The starting design is a 67-residue minibinder, three helices joined by loops, sitting on the terminase small subunit from Petrolisthes cinctipes (the sequence may be one domain of it). Every complex and every verdict below comes from a structure prediction model; nobody has measured this binding in an assay.

Target, terminase small subunit: MADDDKQMERRAANRGWVTRTSNALADLVAKPDVTTLELEDAIEEFDRRLAALDDTQSAVVMRIVEPDKLETDIEDADRFRRQVRCHRVQASQKLADLLTKTGPPAGPAAHSDNSATDSVMSNII

Starting binder: MRRRRRSPREEVLLGAIERIERRLEGAAREYGFSPARLRRWKEEASERPLAQQLIALEYILDRLEAA

Computed backbone of the complex, before any changes:
């Protein structure tokens, strides 16, 4: 079986998981009684699935030789990421709102001290 | 002077990287993320294959915009 076909299938599966977890975030955001724990768990799952997608996206891009096909693939991947990102942003906003109103005191997350960015940089390196 | 040859494939990847870097700089200013930290990361990442650089930058942008 060609390795290119396997990587494309893995990416398609990962895009499916990212879509499902993105939709789960949208559903949670819409619930008036959602808890911070529910949002945090769903956000973590989405982020985990997005990281898996990124691994397969990297593998697919590395195998594309033809420049026009590569450019199309990069544009398609960017379009997909924009589509799924909106629910992740909404979930973060909802979580922040809940923490300000009724949850634990607004704390370190309110200032965005770059801890999450440092973790991402470490994992990628 | 050494010759620097870029394949058409490399040009596509570099163009995509440049576009995402501009978006990162805009997002960093809007959300108060340090430009100096972003510059240092980009310099360290430049040793990796271009495809990996692109994917890493997209991931970082998503995390910044979601914060």
């Amino acid at each position: 079986m060609a390795d290119d076909d396997k990587q494309m299938e893995r990416r398609a599966a990962n895009r499916g998981w990212v879509t499902r977890t993105s939709n789960a975030l949208a559903d949670l955001v819409a619930k008036p009684d959602v808890t911070t724990l529910e949002l945090e768990d769903a956000i973590e799952e989405f982020d985990r699935r997005l990281a898996a997608l990124d691994d397969t996206q990297s593998a697919v891009v590395m195998r594309i030789v033809e420049p026009d096909k590569l450019e199309t693939d990069i544009e398609d991947a960017d379009r997909f990421r924009r589509q799924v990102r909106c629910h992740r942003v909404q979930a973060s906003q909802k979580l922040a709102d809940l923490l300000t109103k009724t949850g634990p005191p607004a704390g370190p997350a309110a200032h965005s001290d770059n801890s999450a960015t440092d973790s991402v940089m470490s994992n990628i390196i | 002077m050494r010759r620097r040859r870029r394949s058409p494939r490399e040009e596509v990847l570099l163009g995509a990287i440049e576009r995402i870097e501009r978006r990162l700089e805009g997002a960093a200013r809007e959300y108060g993320f340090s430009p100096a930290r972003l510059r240092r990361w980009k310099e360290e990442a430049s040793e990796r294959p271009l495809a990996q650089q692109l994917i890493a930058l997209e991931y970082i942008l998503d995390r910044l915009e979601a914060a």

Helices 1 and 3 of the binder make most of the modelled contacts. On helix 1, P8, V12, L13 and A16 lie along a greasy strip of the target made of P67, L70 and I74, while R9 reaches the target's backbone at V61, M62 and I64. On helix 3, I55 rests on the target's D54, Q57 and S58, and D62 and E65 face a cluster of target arginines, R81 and R85 among them. Helix 2 adds R37, paired with the target's D118, and W41, against M121. In what follows, "the parent" is the best design so far, and each variant changes one or two of its residues.

The first variant carries P8Q, near the start of helix 1, and L61F, on helix 3. Verdict: predicted to be destabilizing for binding, so the parent stays. P8 packs against the target's P67, and L61 has no steady partner. The model can't place the variant with any confidence, so there are no new contacts to read. Swapping a greasy side chain for a polar one beside P67 may contribute, but L61F came along and the two can't be separated.

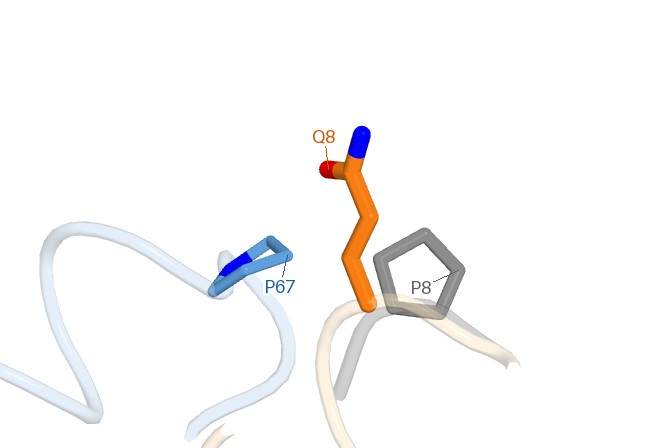
P8Q, with the old side chain in gray, the new one in orange and the target's P67 in blue. These views use one predicted model apiece and draw its polar contacts as dashes; the description keeps to bonds found in a majority of the models.

Next come Y59R and E65L, both on helix 3. Binding outlook for the pair: likely positive, and both replacements are carried forward. Y59 packs on the target's V120; R59 instead forms salt bridges with D54 and D55. E65 gives up a salt bridge with the target's R85, though L65 still packs against that residue. A positive side chain facing two aspartates is a plausible source of the gain, but the pair was only tried together.

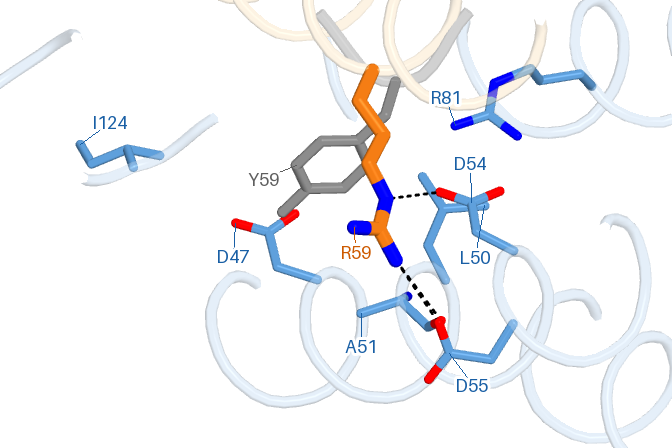
Y59R, shown with the target's D47, L50, A51, D54, D55, R81 and I124.

R23F, on helix 1, and R59L, on helix 3, are then built into the new parent. Toward the target, this variant is predicted to be much the weaker binder, and it is dropped. In the parent, R23 pairs with the target's D78 while sitting close to the like-charged R82 and R85, and R59 holds D54 and D55. Neither F nor L can form a salt bridge, which probably hurts, but the variant has no reliable modelled position, and the blame can't be divided.

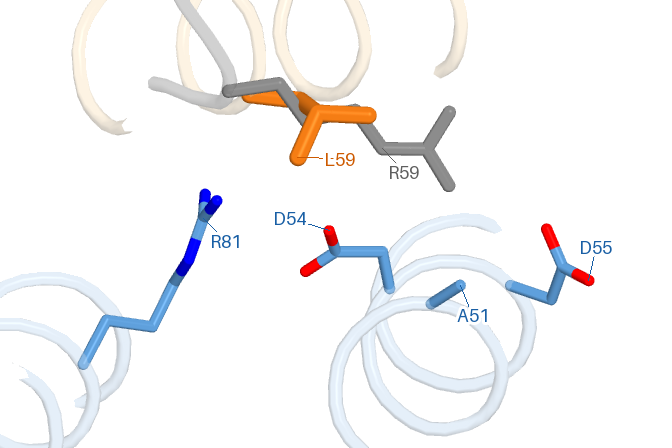
R59L, shown with the target's A51, D54, D55 and R81.

D62E, on helix 3, is a lone replacement. Its interface with the target is likely worse than the parent's, so D62 stays. D62 makes salt bridges with the target's R81 and R85. E62 keeps the one to R81 but only packs against R85, and the binder's E58 loses its packing on R81. Q52 does gain a contact with the target's M62. The charge is the same and only the length differs, so the shorter acid seems to fit this arginine pair better.

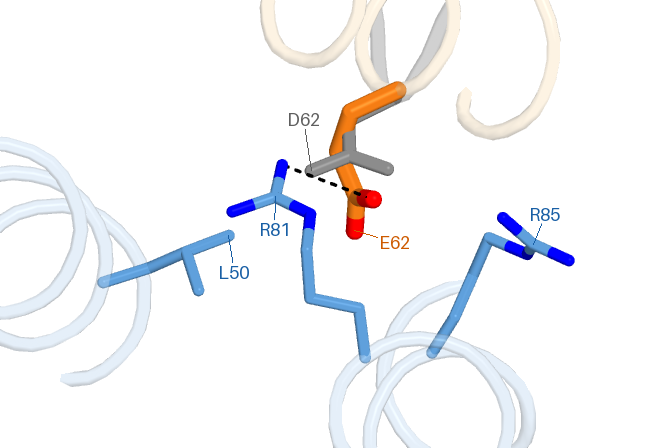
D62E, shown with the target's L50, R81 and R85.

R9A, on helix 1, and L65A, on helix 3, trim two side chains at once. Verdict: predicted to be neutral for binding, and the parent is kept. R9 hydrogen-bonds to the target's backbone at V61, M62 and I64 and packs on V65 and L70; A9 retains only V65. A65 still touches R85, as L65 does. Elsewhere, R19 picks up a salt bridge with the target's E71, which may offset part of the loss, while D62 no longer packs on R81.

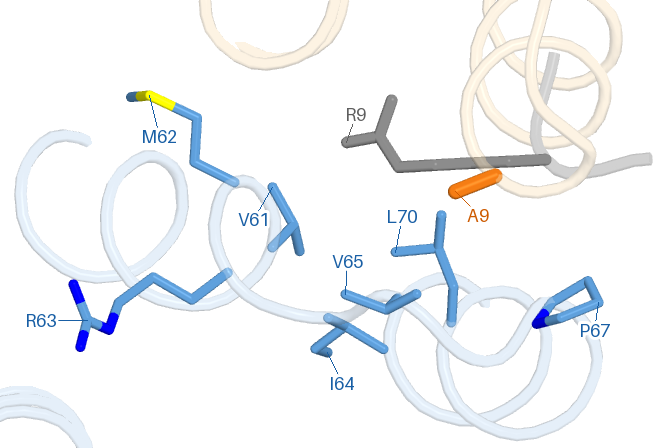
R9A, shown with the target's V61, M62, R63, I64, V65, P67 and L70.

L13E, on helix 1, comes with R48N, in the loop before helix 3. Binding outlook: likely strongly negative, and neither is kept. L13 packs on the target's L70, and R48 hydrogen-bonds to the backbone of I125. The variant can't be placed with confidence, so its own contacts are unknown. A charged side chain against a leucine is a poor match and a likely contributor, though R48N may share the blame.

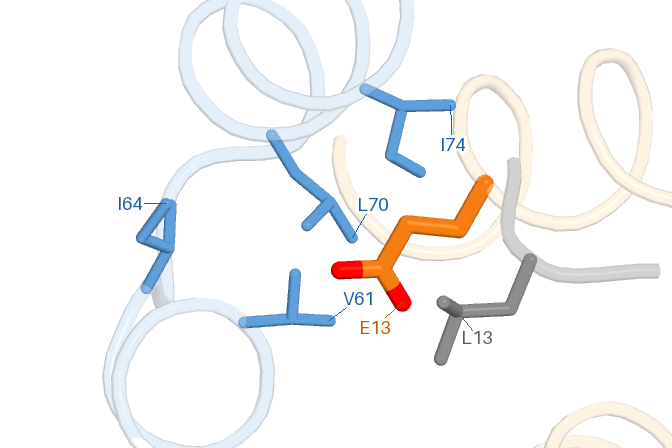
L13E, with the variant laid onto the earlier design's pose, beside the target's V61, I64, L70 and I74.

R9K, on helix 1, is paired with Q52L, on helix 3. Built from the parent, this variant is predicted to be neither stronger nor weaker, and it isn't carried forward. K9 keeps all three hydrogen bonds to the target's backbone and the packing on L70, losing only V65. Q52 just grazes the target's S58 and M62, whereas L52 packs properly on M62. With the positive charge retained at 9 and only a small greasy contact added at 52, little change is unsurprising.

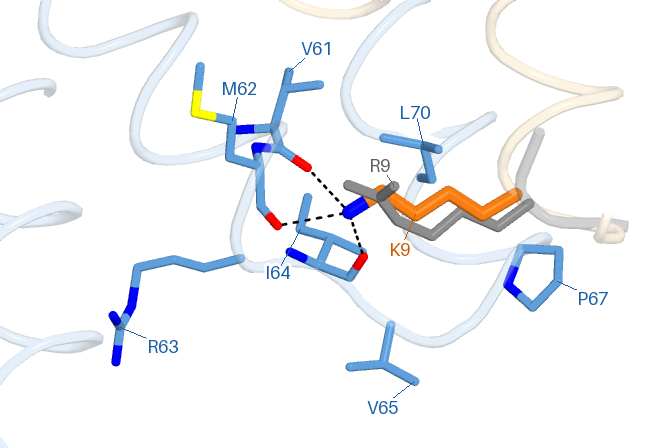
R9K, shown with the target's V61, M62, R63, I64, V65, P67 and L70.

R23E, on helix 1, is another single replacement. Its interface with the target is likely better than the parent's, and E23 is carried forward. R23 has a salt bridge with the target's D78 but lies close to two arginines, R82 and R85. E23 gives up D78 and pairs with R82 instead. The probable reason is charge: this spot holds more positive than negative neighbors, so an acid suits it better. Nothing else changed, so the predicted gain belongs to R23E.

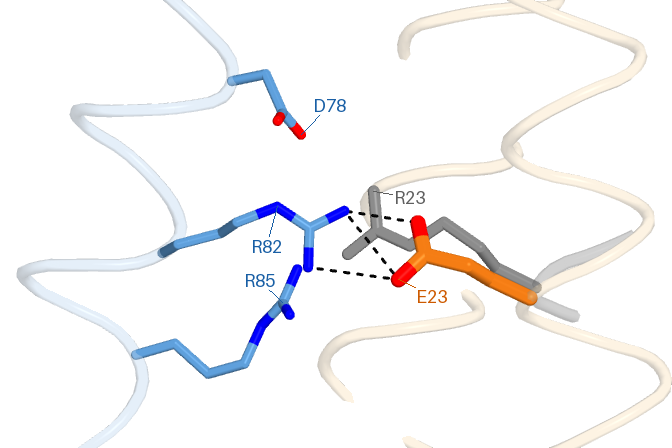
R23E, shown with the target's D78, R82 and R85.

L13I, also on helix 1, is tried alone. Verdict: predicted to be neutral for binding, so L13 remains. I13 packs on the target's L70 just as L13 does. A16 loses its contact with I74, and the backbone hydrogen bond from A66 to the target's S92 disappears, yet the outcome hardly moves. Leucine and isoleucine are similar in size and equally greasy, which fits.

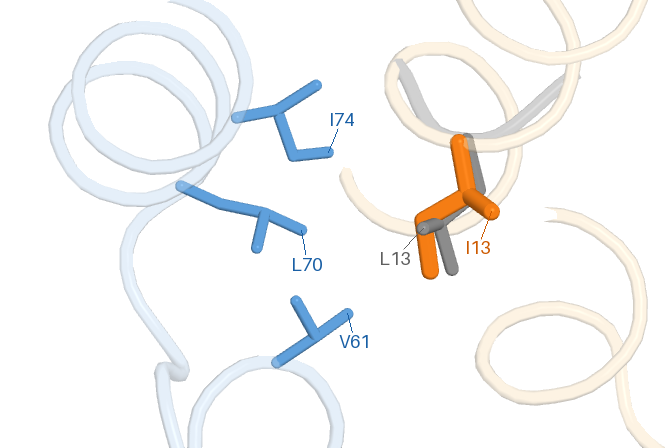
L13I, shown with the target's V61, L70 and I74.

F33Y, in the loop after helix 1, joins D62E, on helix 3. Binding outlook: likely negative, and the parent is kept. Position 33 has no steady target contact before or after. E62 holds salt bridges with both R81 and R85 this time but no longer packs on R81. D62E alone also looked worse, in an earlier parent, so it is the likelier culprit here, though the contacts only partly show why.

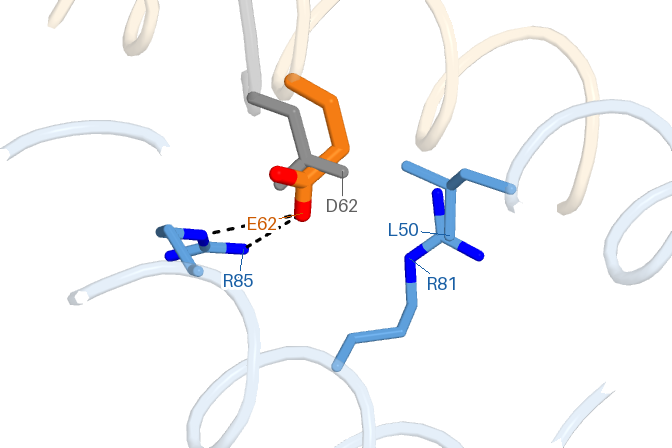
D62E in this later parent, shown with the target's L50, R81 and R85.

R48L, in the loop before helix 3, arrives with A66T, near the end of that helix. Built from the parent, this variant is predicted to be the stronger binder, and both replacements are carried forward. R48 gives up its hydrogen bond to the backbone of the target's I125, and L48 finds no steady partner. T66 keeps A66's packing on R88 and the backbone hydrogen bond to S92, and adds V89. D62 stops packing on R81. The slightly larger side chain at 66 may help, but the variant doesn't isolate it.

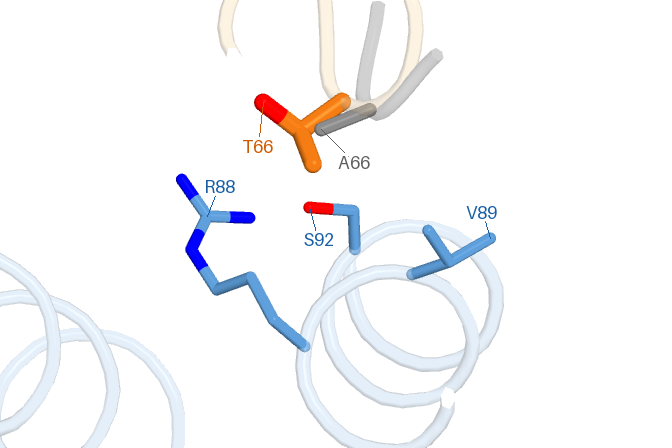
A66T, shown with the target's R88, V89 and S92.

L13W, on helix 1, is combined with L61M, on helix 3. The interface is likely worse than the parent's, and neither replacement stays. On paper there is more contact: W13 reaches the target's V61 and I74 as well as L70, M61 packs on R85, and E58 gains a salt bridge with R85. Against that, R9 loses its hydrogen bond to the backbone of V61, and A51 loses its packing there. Perhaps the bulky tryptophan disturbs its neighbors, but the pairing leaves that open.

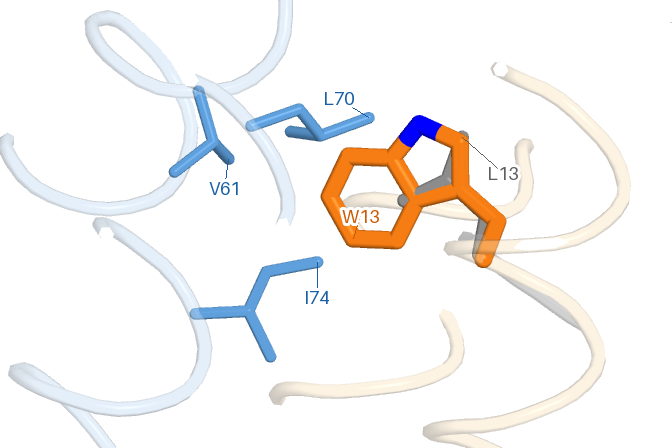
L13W, shown with the target's V61, L70 and I74.

E58A and L64V both fall on helix 3. Verdict: predicted to be stabilizing for binding, and both are carried forward. E58 has a salt bridge with the target's R81 but also sits near the like-charged D78. A58 keeps only the packing on R81. Position 64 has no steady target contact either way. Relief from the repulsion with D78 could explain the gain, though a salt bridge is lost too, and R59 now sits near R81, so the contacts don't settle it.

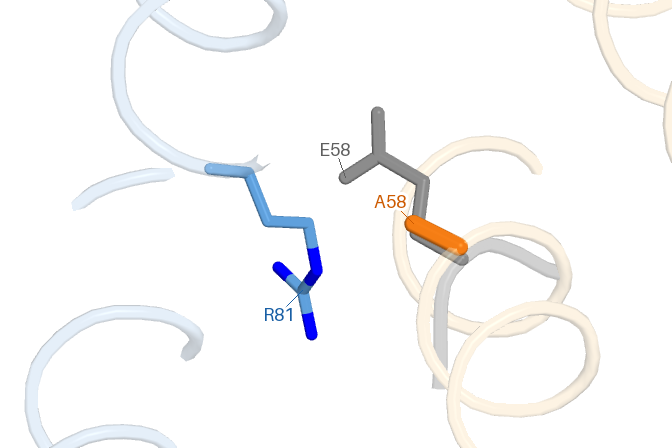
E58A, shown with the target's R81.

R59E and I60L are neighbors on helix 3. Binding outlook: likely negative, so R59 and I60 stay. R59 has a salt bridge with the target's D54 and packs on D54 and I124, despite sitting near R81. E59 puts a negative charge beside D54, which probably repels. L60 loses I60's contact with V120, the binder shifts on the target, and E44 lets go of M121. I60L may therefore share in the loss.

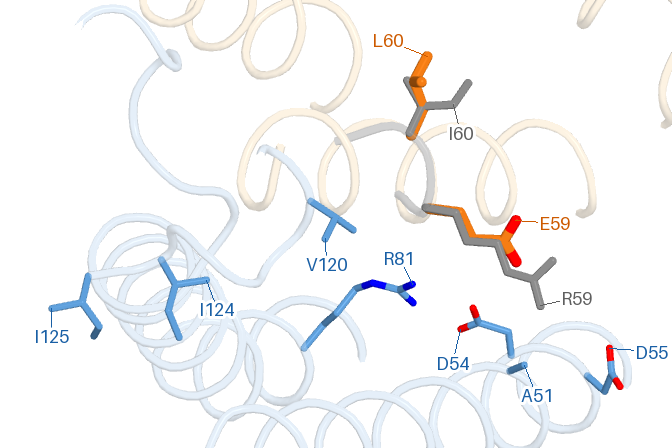
R59E and I60L, shown with the target's A51, D54, D55, R81, V120, I124 and I125.

R9V, on helix 1, is paired with T66A, which restores the original residue on helix 3. Toward the target, this variant is predicted to be neither stronger nor weaker, and the parent is unchanged. V9 loses the backbone hydrogen bonds but packs on V65, P67 and L70. A66 only brushes R88, V89 and S92, where T66 packs on the first two. Greasy contact at 9 probably makes up for the lost polar ones.

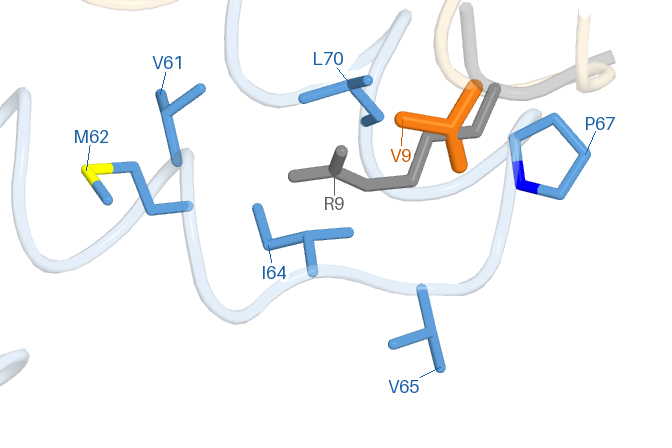
R9V, shown with the target's V61, M62, I64, V65, P67 and L70.

I55R and D62R put two arginines on helix 3. The interface is likely far worse than the parent's, and both are rejected. I55 packs on the target's D54, Q57 and S58, and D62 pairs with R81 and R85. The variant has no trustworthy modelled position. At 62, an arginine would face the target's own arginines, so repulsion is a reasonable suspicion, but I55R also removes a greasy contact, and the two aren't separated.

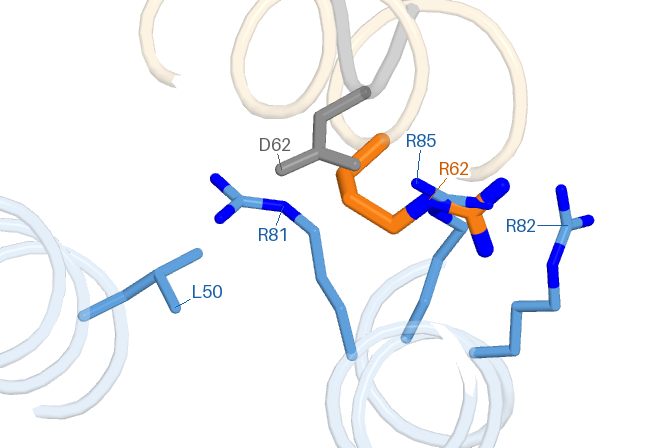
D62R, with the variant laid onto the earlier design's pose, beside the target's L50, R81, R82 and R85.

That leaves the parent with Y59R, E65L, R23E, R48L, A66T, E58A and L64V as the best design overall, predicted to bind far better than the start.

Final binder: MRRRRRSPREEVLLGAIERIERELEGAAREYGFSPARLRRWKEEASELPLAQQLIALARILDRVLTA

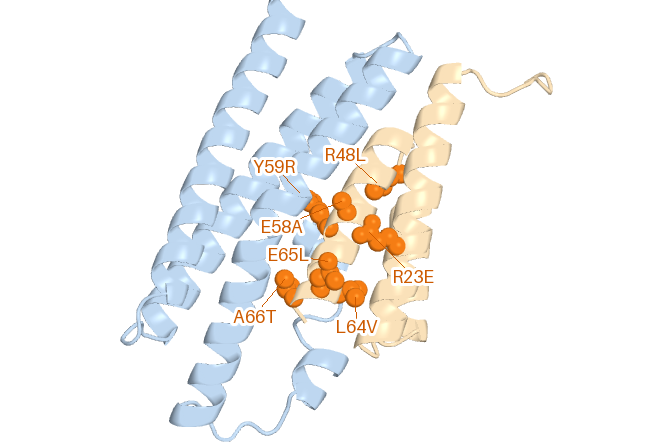
The whole final complex, target in pale blue and binder in pale orange, with the side chains that differ from the start as orange spheres.

So what does this target want from a binder? The predictions favor matching charge to each patch. Facing the target's R81, R82 and R85, they favor acids at 23 and 62. E23 beats R23 on its own, and at 62 aspartate specifically is preferred, since the longer glutamate looks worse alone and in company. Facing D54, they favor arginine at 59; leucine and glutamate both go with losses there, though always alongside a second replacement.

Along the strip of V61, L70 and I74, position 13 wants a mid-sized greasy side chain. Leucine and isoleucine look equivalent, while the variants with glutamate or tryptophan do worse, each with a partner that may share the blame. P8, I55 and I60 also make greasy contacts that look worth keeping, on similarly shared evidence.

Position 9 is forgiving: alanine, lysine and valine all leave the prediction about level, even when the hydrogen bonds vanish. The gains that came with L65, L48, T66 and A58 are less certain, because each arrived with another replacement, and returning 66 to alanine alongside R9V costs nothing noticeable. What to avoid, as far as these predictions go, is a like charge against the arginines or D54, a charge on the greasy strip, and the assumption that more contacts mean tighter binding.